The target is a bacterial 1,4-alpha-glucan branching enzyme.

Target sequence: MSDSKKTTDHKEIKKWAEEHGGVPSVIKGTEDDGGGEGVLRIHFPKKSDDNSSFEEISWDEFFKEFENSKLALLHDPDGVFNKLVSRD

Starting minibinder: ETLMEKIKRLLREARGSAAELVRRFRNTILSYIEREYGRPSPNVVNFVYTITTQLLIKLERAEERLGPEKLREKIAKYALIIAEVALKEHLRQ

The predicted pose of the binder on its target:
Amino acid sequence: MSDSKKTTDHKEIKKWAEEHGGVPSVIKGTEDDGGGEGVLRIHFPKKSDDNSSFEEISWDEFFKEFENSKLALLHDPDGVFNKLVSRD
Amino acid sequence: ETLMEKIKRLLREARGSAAELVRRFRNTILSYIEREYGRPSPNVVNFVYTITTQLLIKLERAEERLGPEKLREKIAKYALIIAEVALKEHLRQ
């Protein structure tokens, strides 16, 4: 069983994502009219043929919603496995 | 029956909490993919879990603010978008 790491550290998340070619994104059309960001994903453009469903956002915008939704990143240190989960 | 038609029927017939609805929605997507295309890869499974977990968080917040009618409208909007994206993610393999 691989040892996935759960983290809420923004610098750690950004470093991991950029090391694996991931960019901060939202799913288009899921933006909340009440001012919330959309459904978040770390998207890997070079590993996906479907880039049109995702809108790249800044890390600042990503982490604003990440904190608002109290998410954590569960990731494999040695691969691109990742899952955004509830912090609790 | 297409995945989108299955999702629309689920939304029309749904009863119960947001959590139960999201669980059924998740299972509907993954079962459809497995039946039509074979066992989904771990990446597709993780993608579906990631987006449906966030959907649940957004719906539980809305459930406290919105009445049942407006909650159903929000669920329908997001569920259809997310189902389409999940299927596209699978088919790109």

All the structures and binding effects that follow come from computation rather than measurement.

## Mutant 1: position 54

We begin with the starting design as our reference and change its glutamine 54 to isoleucine. Predicted binding is reduced. From helix 3, the glutamine rests against the target's Val39, Leu40 and Leu71 and hydrogen-bonds to the Leu40 backbone. An isoleucine side chain cannot make that bond, which may explain the loss, though the mutant's placement is too uncertain to tell.

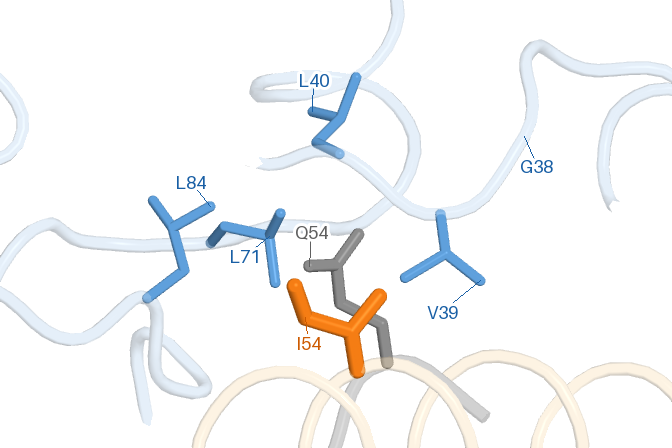
Glutamine 54 to isoleucine, with the old side chain gray, the new one orange, and target residues including Val39, Leu40 and Leu71 blue. Here and below, any dashes link polar atoms that lie close in one sampled model; the text goes by what most predictions agree on, which may be fewer bonds.

## Mutant 2: position 89

On helix 4, glutamate 89 to aspartate leaves predicted binding unchanged. Both acids form a salt bridge with the target's Arg41, so the pairing seems to tolerate a shorter reach. We keep glutamate.

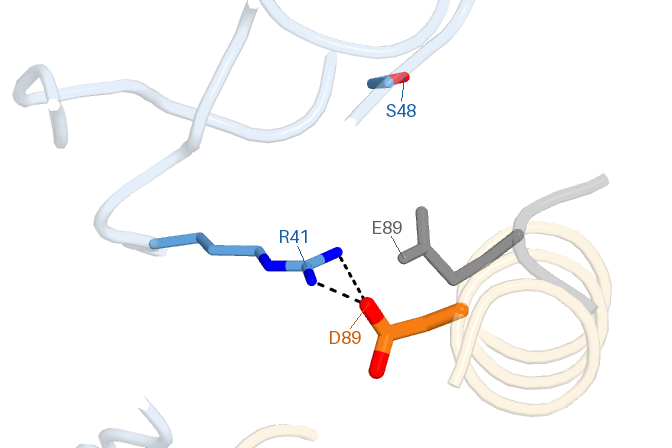
Glutamate 89 to aspartate, beside the target's Arg41 and Ser48.

## Mutant 3: position 82

Next is isoleucine 82 to leucine, and predicted binding is greatly improved. The isoleucine has no lasting contact with the target, whereas leucine reaches from helix 4 to the target's Ile27 and Val39. Branching one carbon farther from the backbone probably lets it fit this hydrophobic patch. This mutant becomes the reference.

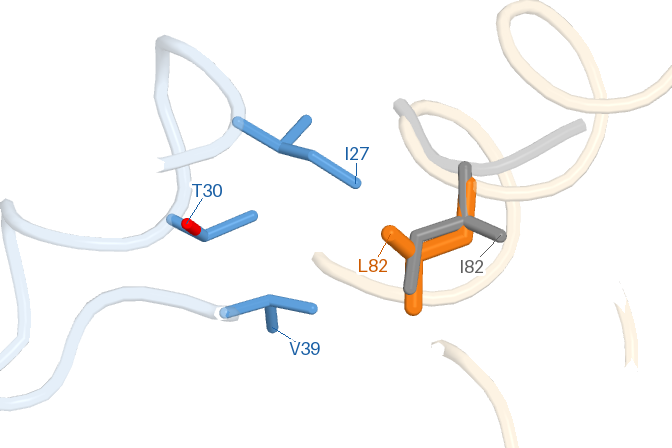
Isoleucine 82 to leucine, with the target's Ile27, Thr30 and Val39.

## Mutant 4: position 46

With asparagine 46 to glycine, predicted binding is unchanged. The asparagine, on helix 3, lies against the target's Phe81 and Lys83, while glycine only grazes them. Apparently asparagine brings little net benefit here.

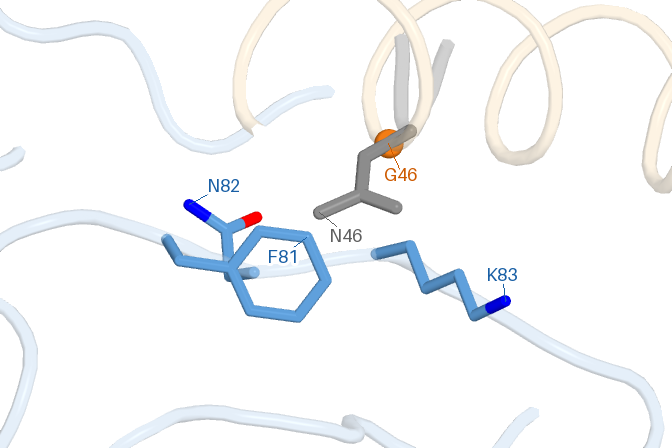
Asparagine 46 to glycine, near the target's Phe81, Asn82 and Lys83.

## Mutant 5: position 81

Changing the binder's isoleucine 81 to serine greatly reduces predicted binding. Isoleucine sits against Gly29 in a target loop, which serine hardly reaches. Glycine leaves its backbone exposed, and a bulky nonpolar neighbour probably covers that surface much better than a small polar one.

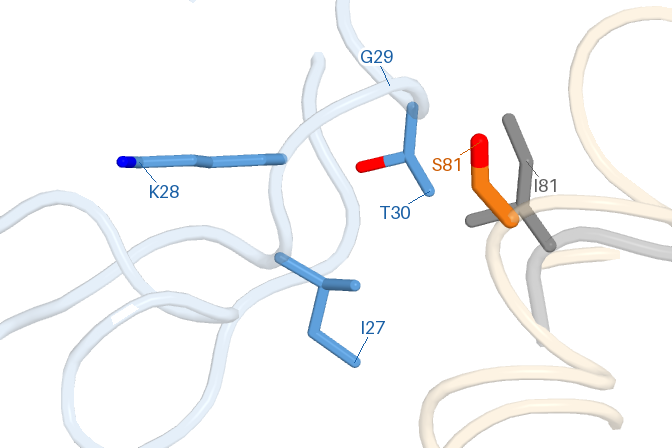
Isoleucine 81 to serine, beside target residues Ile27 through Thr30.

## Mutant 6: position 82

Now we take leucine 82 to valine. Predicted binding is reduced. Valine loses the contacts with the target's Ile27 and Val39, although other binder residues pick up contacts there. Like the original isoleucine, it branches next to the backbone, supporting the idea that this position needs leucine's shape as well as its hydrophobicity.

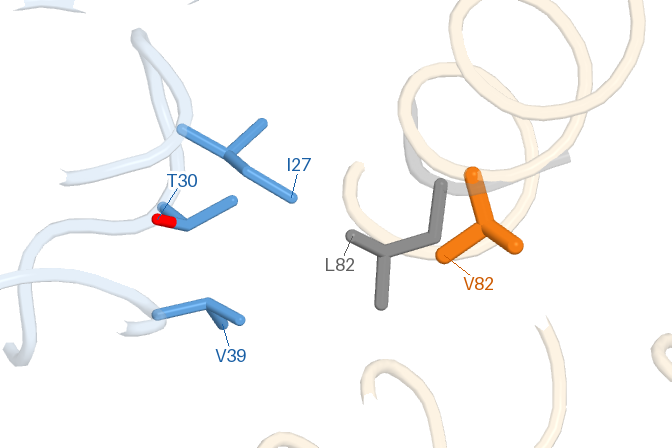
Leucine 82 to valine, with the target's Ile27, Thr30 and Val39.

## Mutant 7: position 49

Tyrosine 49 to phenylalanine makes no real difference to predicted binding. Either ring, projecting from helix 3, only brushes the target's Lys83 and Leu84, so the hydroxyl appears dispensable.

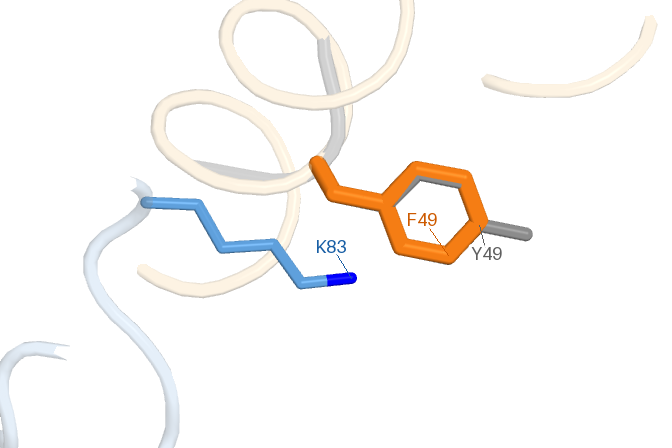
Tyrosine 49 to phenylalanine, next to the target's Lys83.

## Mutant 8: position 77

When we change lysine 77 to isoleucine, predicted binding stays about the same. This helix 4 lysine merely skims the target's Gly29 and Asp32, and isoleucine makes no persistent contact. There seems to be little to lose.

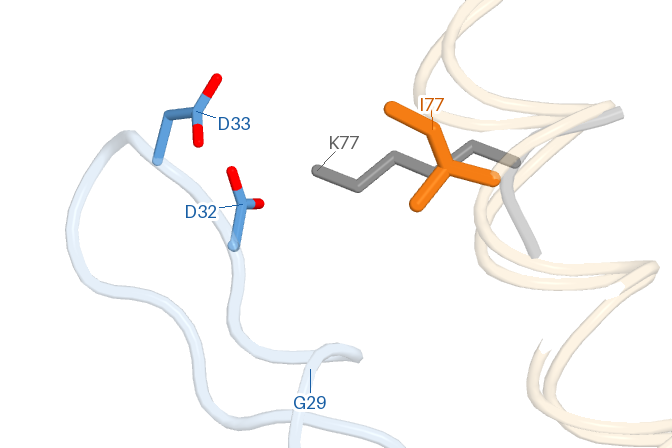
Lysine 77 to isoleucine, near the target's Gly29, Asp32 and Asp33.

## Mutant 9: position 58

Back on helix 3, the edit is lysine 58 to asparagine, and predicted binding is sharply reduced. Lysine hydrogen-bonds to the backbone of the target's Glu37 and Gly38, lies against Val39 and forms a salt bridge with Glu65. Of these partners, the shorter, neutral asparagine keeps only Glu37. Lost reach and charge may contribute, but so may changes elsewhere: the binder's Phe47 leaves the target's Ile27, and its Thr53 leaves the target's Val85.

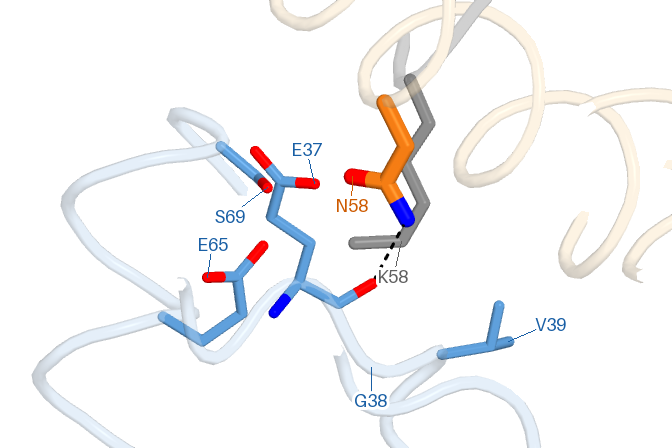
Lysine 58 to asparagine, with target residues including Glu37, Gly38, Val39 and Glu65.

## Mutant 10: position 61

A turn along that helix, arginine 61 to histidine leaves predicted binding unchanged. Arginine leans on the target's Asn68 and histidine scarcely meets it, which suggests this contact carries little weight.

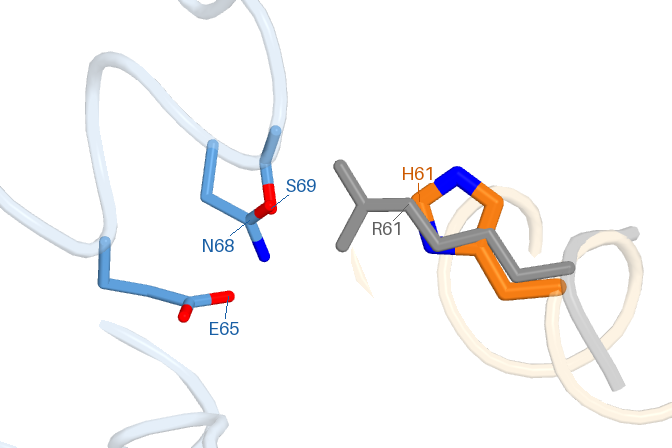
Arginine 61 to histidine, beside the target's Glu65, Asn68 and Ser69.

## Mutant 11: position 46

We change asparagine 46 to alanine, and predicted binding is improved. Alanine keeps the contacts with the target's Phe81 and Lys83, and the binder's Tyr49 now settles against that lysine too. A methyl group plausibly offers a compact packing surface while favoring the helix, neither of which glycine does. We carry Ala46 into the reference alongside Leu82.

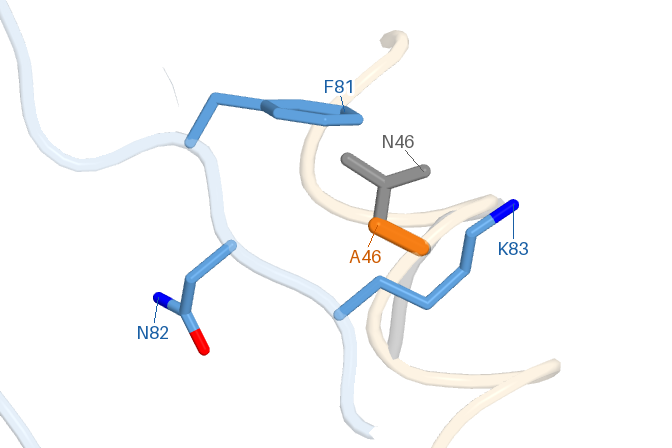
Asparagine 46 to alanine, near the target's Phe81, Asn82 and Lys83.

## Mutant 12: position 92

At the end of helix 4, arginine 92 to serine improves predicted binding. Arginine forms a salt bridge with the target's Asp50. Serine gives that up and touches the neighbouring Asp49, while the binder's Lys88 comes against Asp50. Perhaps the smaller residue lets the helix sit more comfortably by this loop. Ser92 joins the reference.

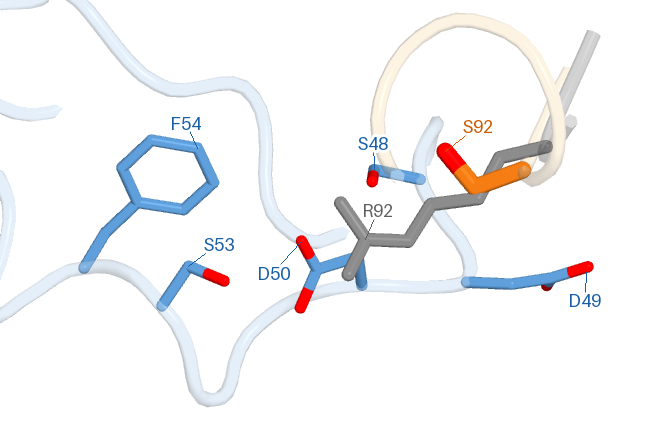
Arginine 92 to serine, with target residues including Ser48, Asp49 and Asp50.

## Mutant 13: position 57

For isoleucine 57 to threonine, predicted binding is unchanged. Both side chains reach from helix 3 to the target's Ser69, and that small polar partner seems to accept either.

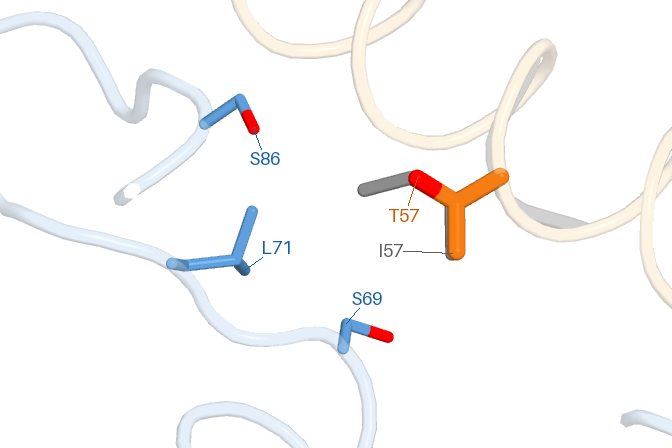
Isoleucine 57 to threonine, near the target's Ser69, Leu71 and Ser86.

## Mutant 14: position 47

Also on helix 3, we try phenylalanine 47 to tryptophan. Predicted binding is greatly reduced. Both rings contact the target's Ile27, Arg41 and Phe54, so those contacts alone do not explain the drop. The binder's Val85 does lose touch with the target's Ser53, hinting that the larger ring disturbs the fit nearby.

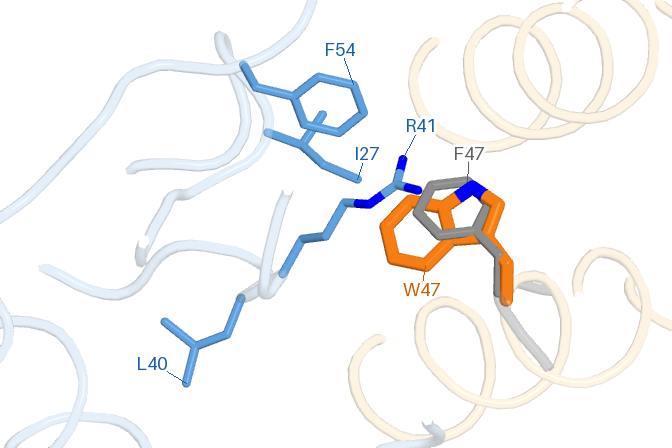
Phenylalanine 47 to tryptophan, among the target's Ile27, Leu40, Arg41 and Phe54.

## Mutant 15: position 51

One turn away, isoleucine 51 to phenylalanine reduces predicted binding. Isoleucine touches the target's Val39, and the ring adds Ile27 and Thr30. But the binder's Leu82 loses the target's Ile27, its Phe47 loses the target's Phe54, and its Glu89 ends up near the like-charged target Asp50. The ring appears to gain contacts at its neighbours' expense.

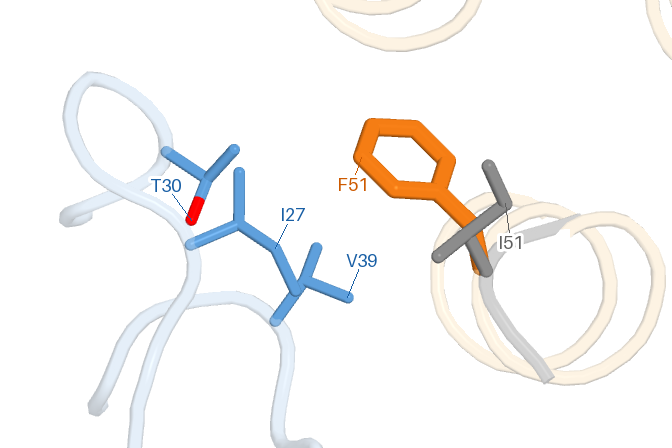
Isoleucine 51 to phenylalanine, with the target's Ile27, Thr30 and Val39.

## Mutant 16: position 77

Here the edit is lysine 77 to arginine, and predicted binding holds steady. Arginine hydrogen-bonds to the backbone of the target's Gly29, which lysine only brushes. Competition from water may leave such a bond with little net value.

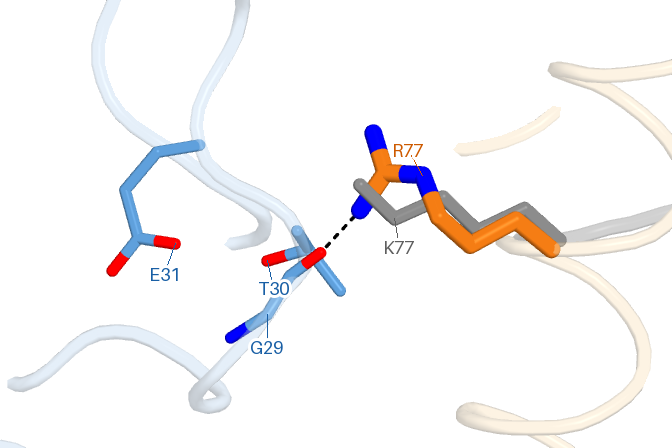
Lysine 77 to arginine, beside the target's Gly29, Thr30 and Glu31.

## Mutant 17: position 47

With phenylalanine 47 to glutamate, predicted binding is greatly reduced. Glutamate gains a salt bridge with the target's Arg41 but gives up Ile27 and Phe54. The charge pair apparently cannot replace nonpolar packing. Taken with tryptophan, this suggests a site selective for both size and chemistry.

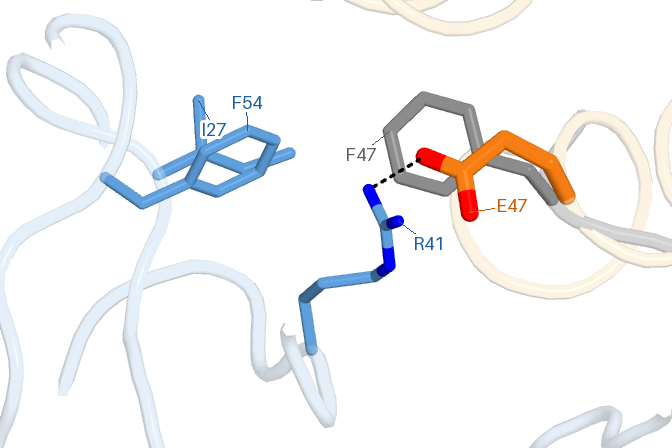
Phenylalanine 47 to glutamate, among the target's Ile27, Arg41 and Phe54.

## Mutant 18: position 58

Changing lysine 58 to tyrosine leaves predicted binding unchanged. Tyrosine loses lysine's contacts with the target's Glu37, Gly38, Val39 and Glu65 and only grazes Asp32, while the binder's Arg61 gains a hydrogen bond to the target's Asn68 backbone. So lost charge alone cannot account for the asparagine result, and the contacts do not clearly explain why tyrosine is tolerated.

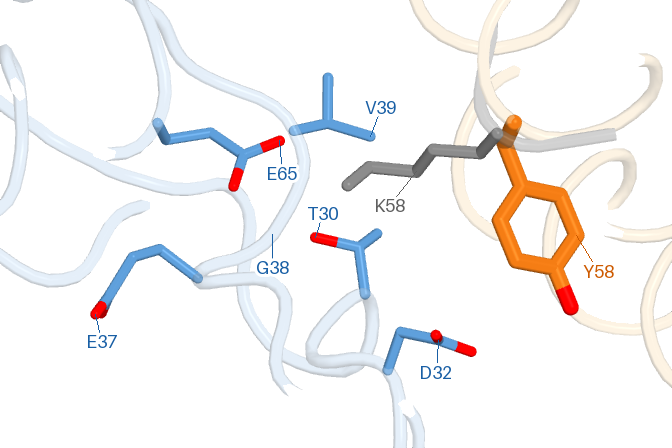
Lysine 58 to tyrosine, with target residues including Asp32, Glu37, Val39 and Glu65.

## Mutant 19: position 88

On helix 4, we change lysine 88 to arginine. Predicted binding is unchanged. Both lie against the target's Asp50, and arginine adds a hydrogen bond to the target's Ser53 with no evident benefit. The reference keeps lysine.

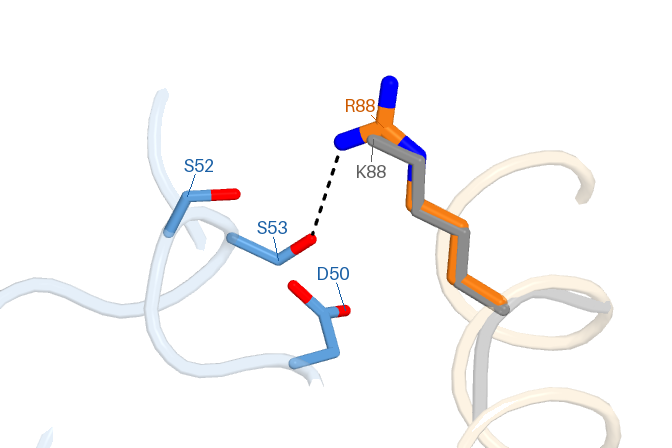
Lysine 88 to arginine, near the target's Asp50, Ser52 and Ser53.

## What the predictions favor

The best design overall is mutant 12, which combines isoleucine 82 to leucine, asparagine 46 to alanine and arginine 92 to serine. Its predicted binding is greatly improved over the start, and its interface is modelled with confidence.

Final sequence: ETLMEKIKRLLREARGSAAELVRRFRNTILSYIEREYGRPSPNVVAFVYTITTQLLIKLERAEERLGPEKLREKIAKYALILAEVALKEHLSQ

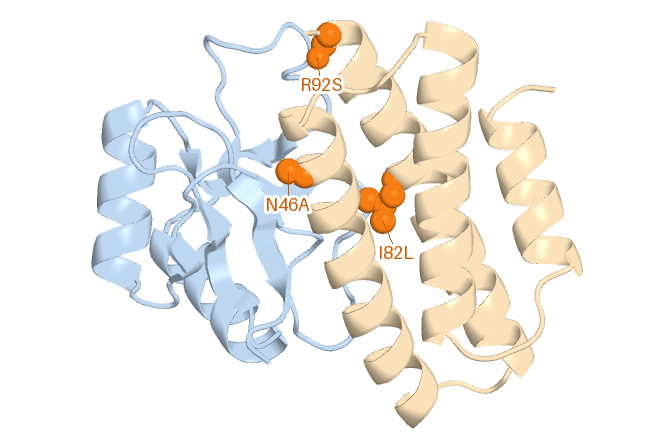
The whole final complex, with the target pale blue, the binder pale orange and the side chains that differ from the start as orange spheres.

So what does this target want? Above all, the predictions favor well-fitted nonpolar side chains from helices 3 and 4 over the target's Ile27, Val39 and Phe54. On the binder, that means phenylalanine at 47, isoleucine at 51 and leucine at 82, with isoleucine at 81 covering the target's Gly29.

Around that core, they favor glutamine at binder position 54, bonded to the target's Leu40 backbone, and small residues at either side, alanine at 46 and serine at 92. Either acid serves at 89, opposite the target's Arg41, and either lysine or tyrosine at 58. Binder positions 49, 57, 61, 77 and 88 tolerate the edits tried, and extra hydrogen bonds from the last two bring no predicted gain.

The predictions argue against larger rings at 47 or 51, glutamate at 47, isoleucine at 54, asparagine at 58, serine at 81, and side chains that branch next to the backbone at 82. They favor preserving the fit of the nonpolar core over adding a contact that disturbs it.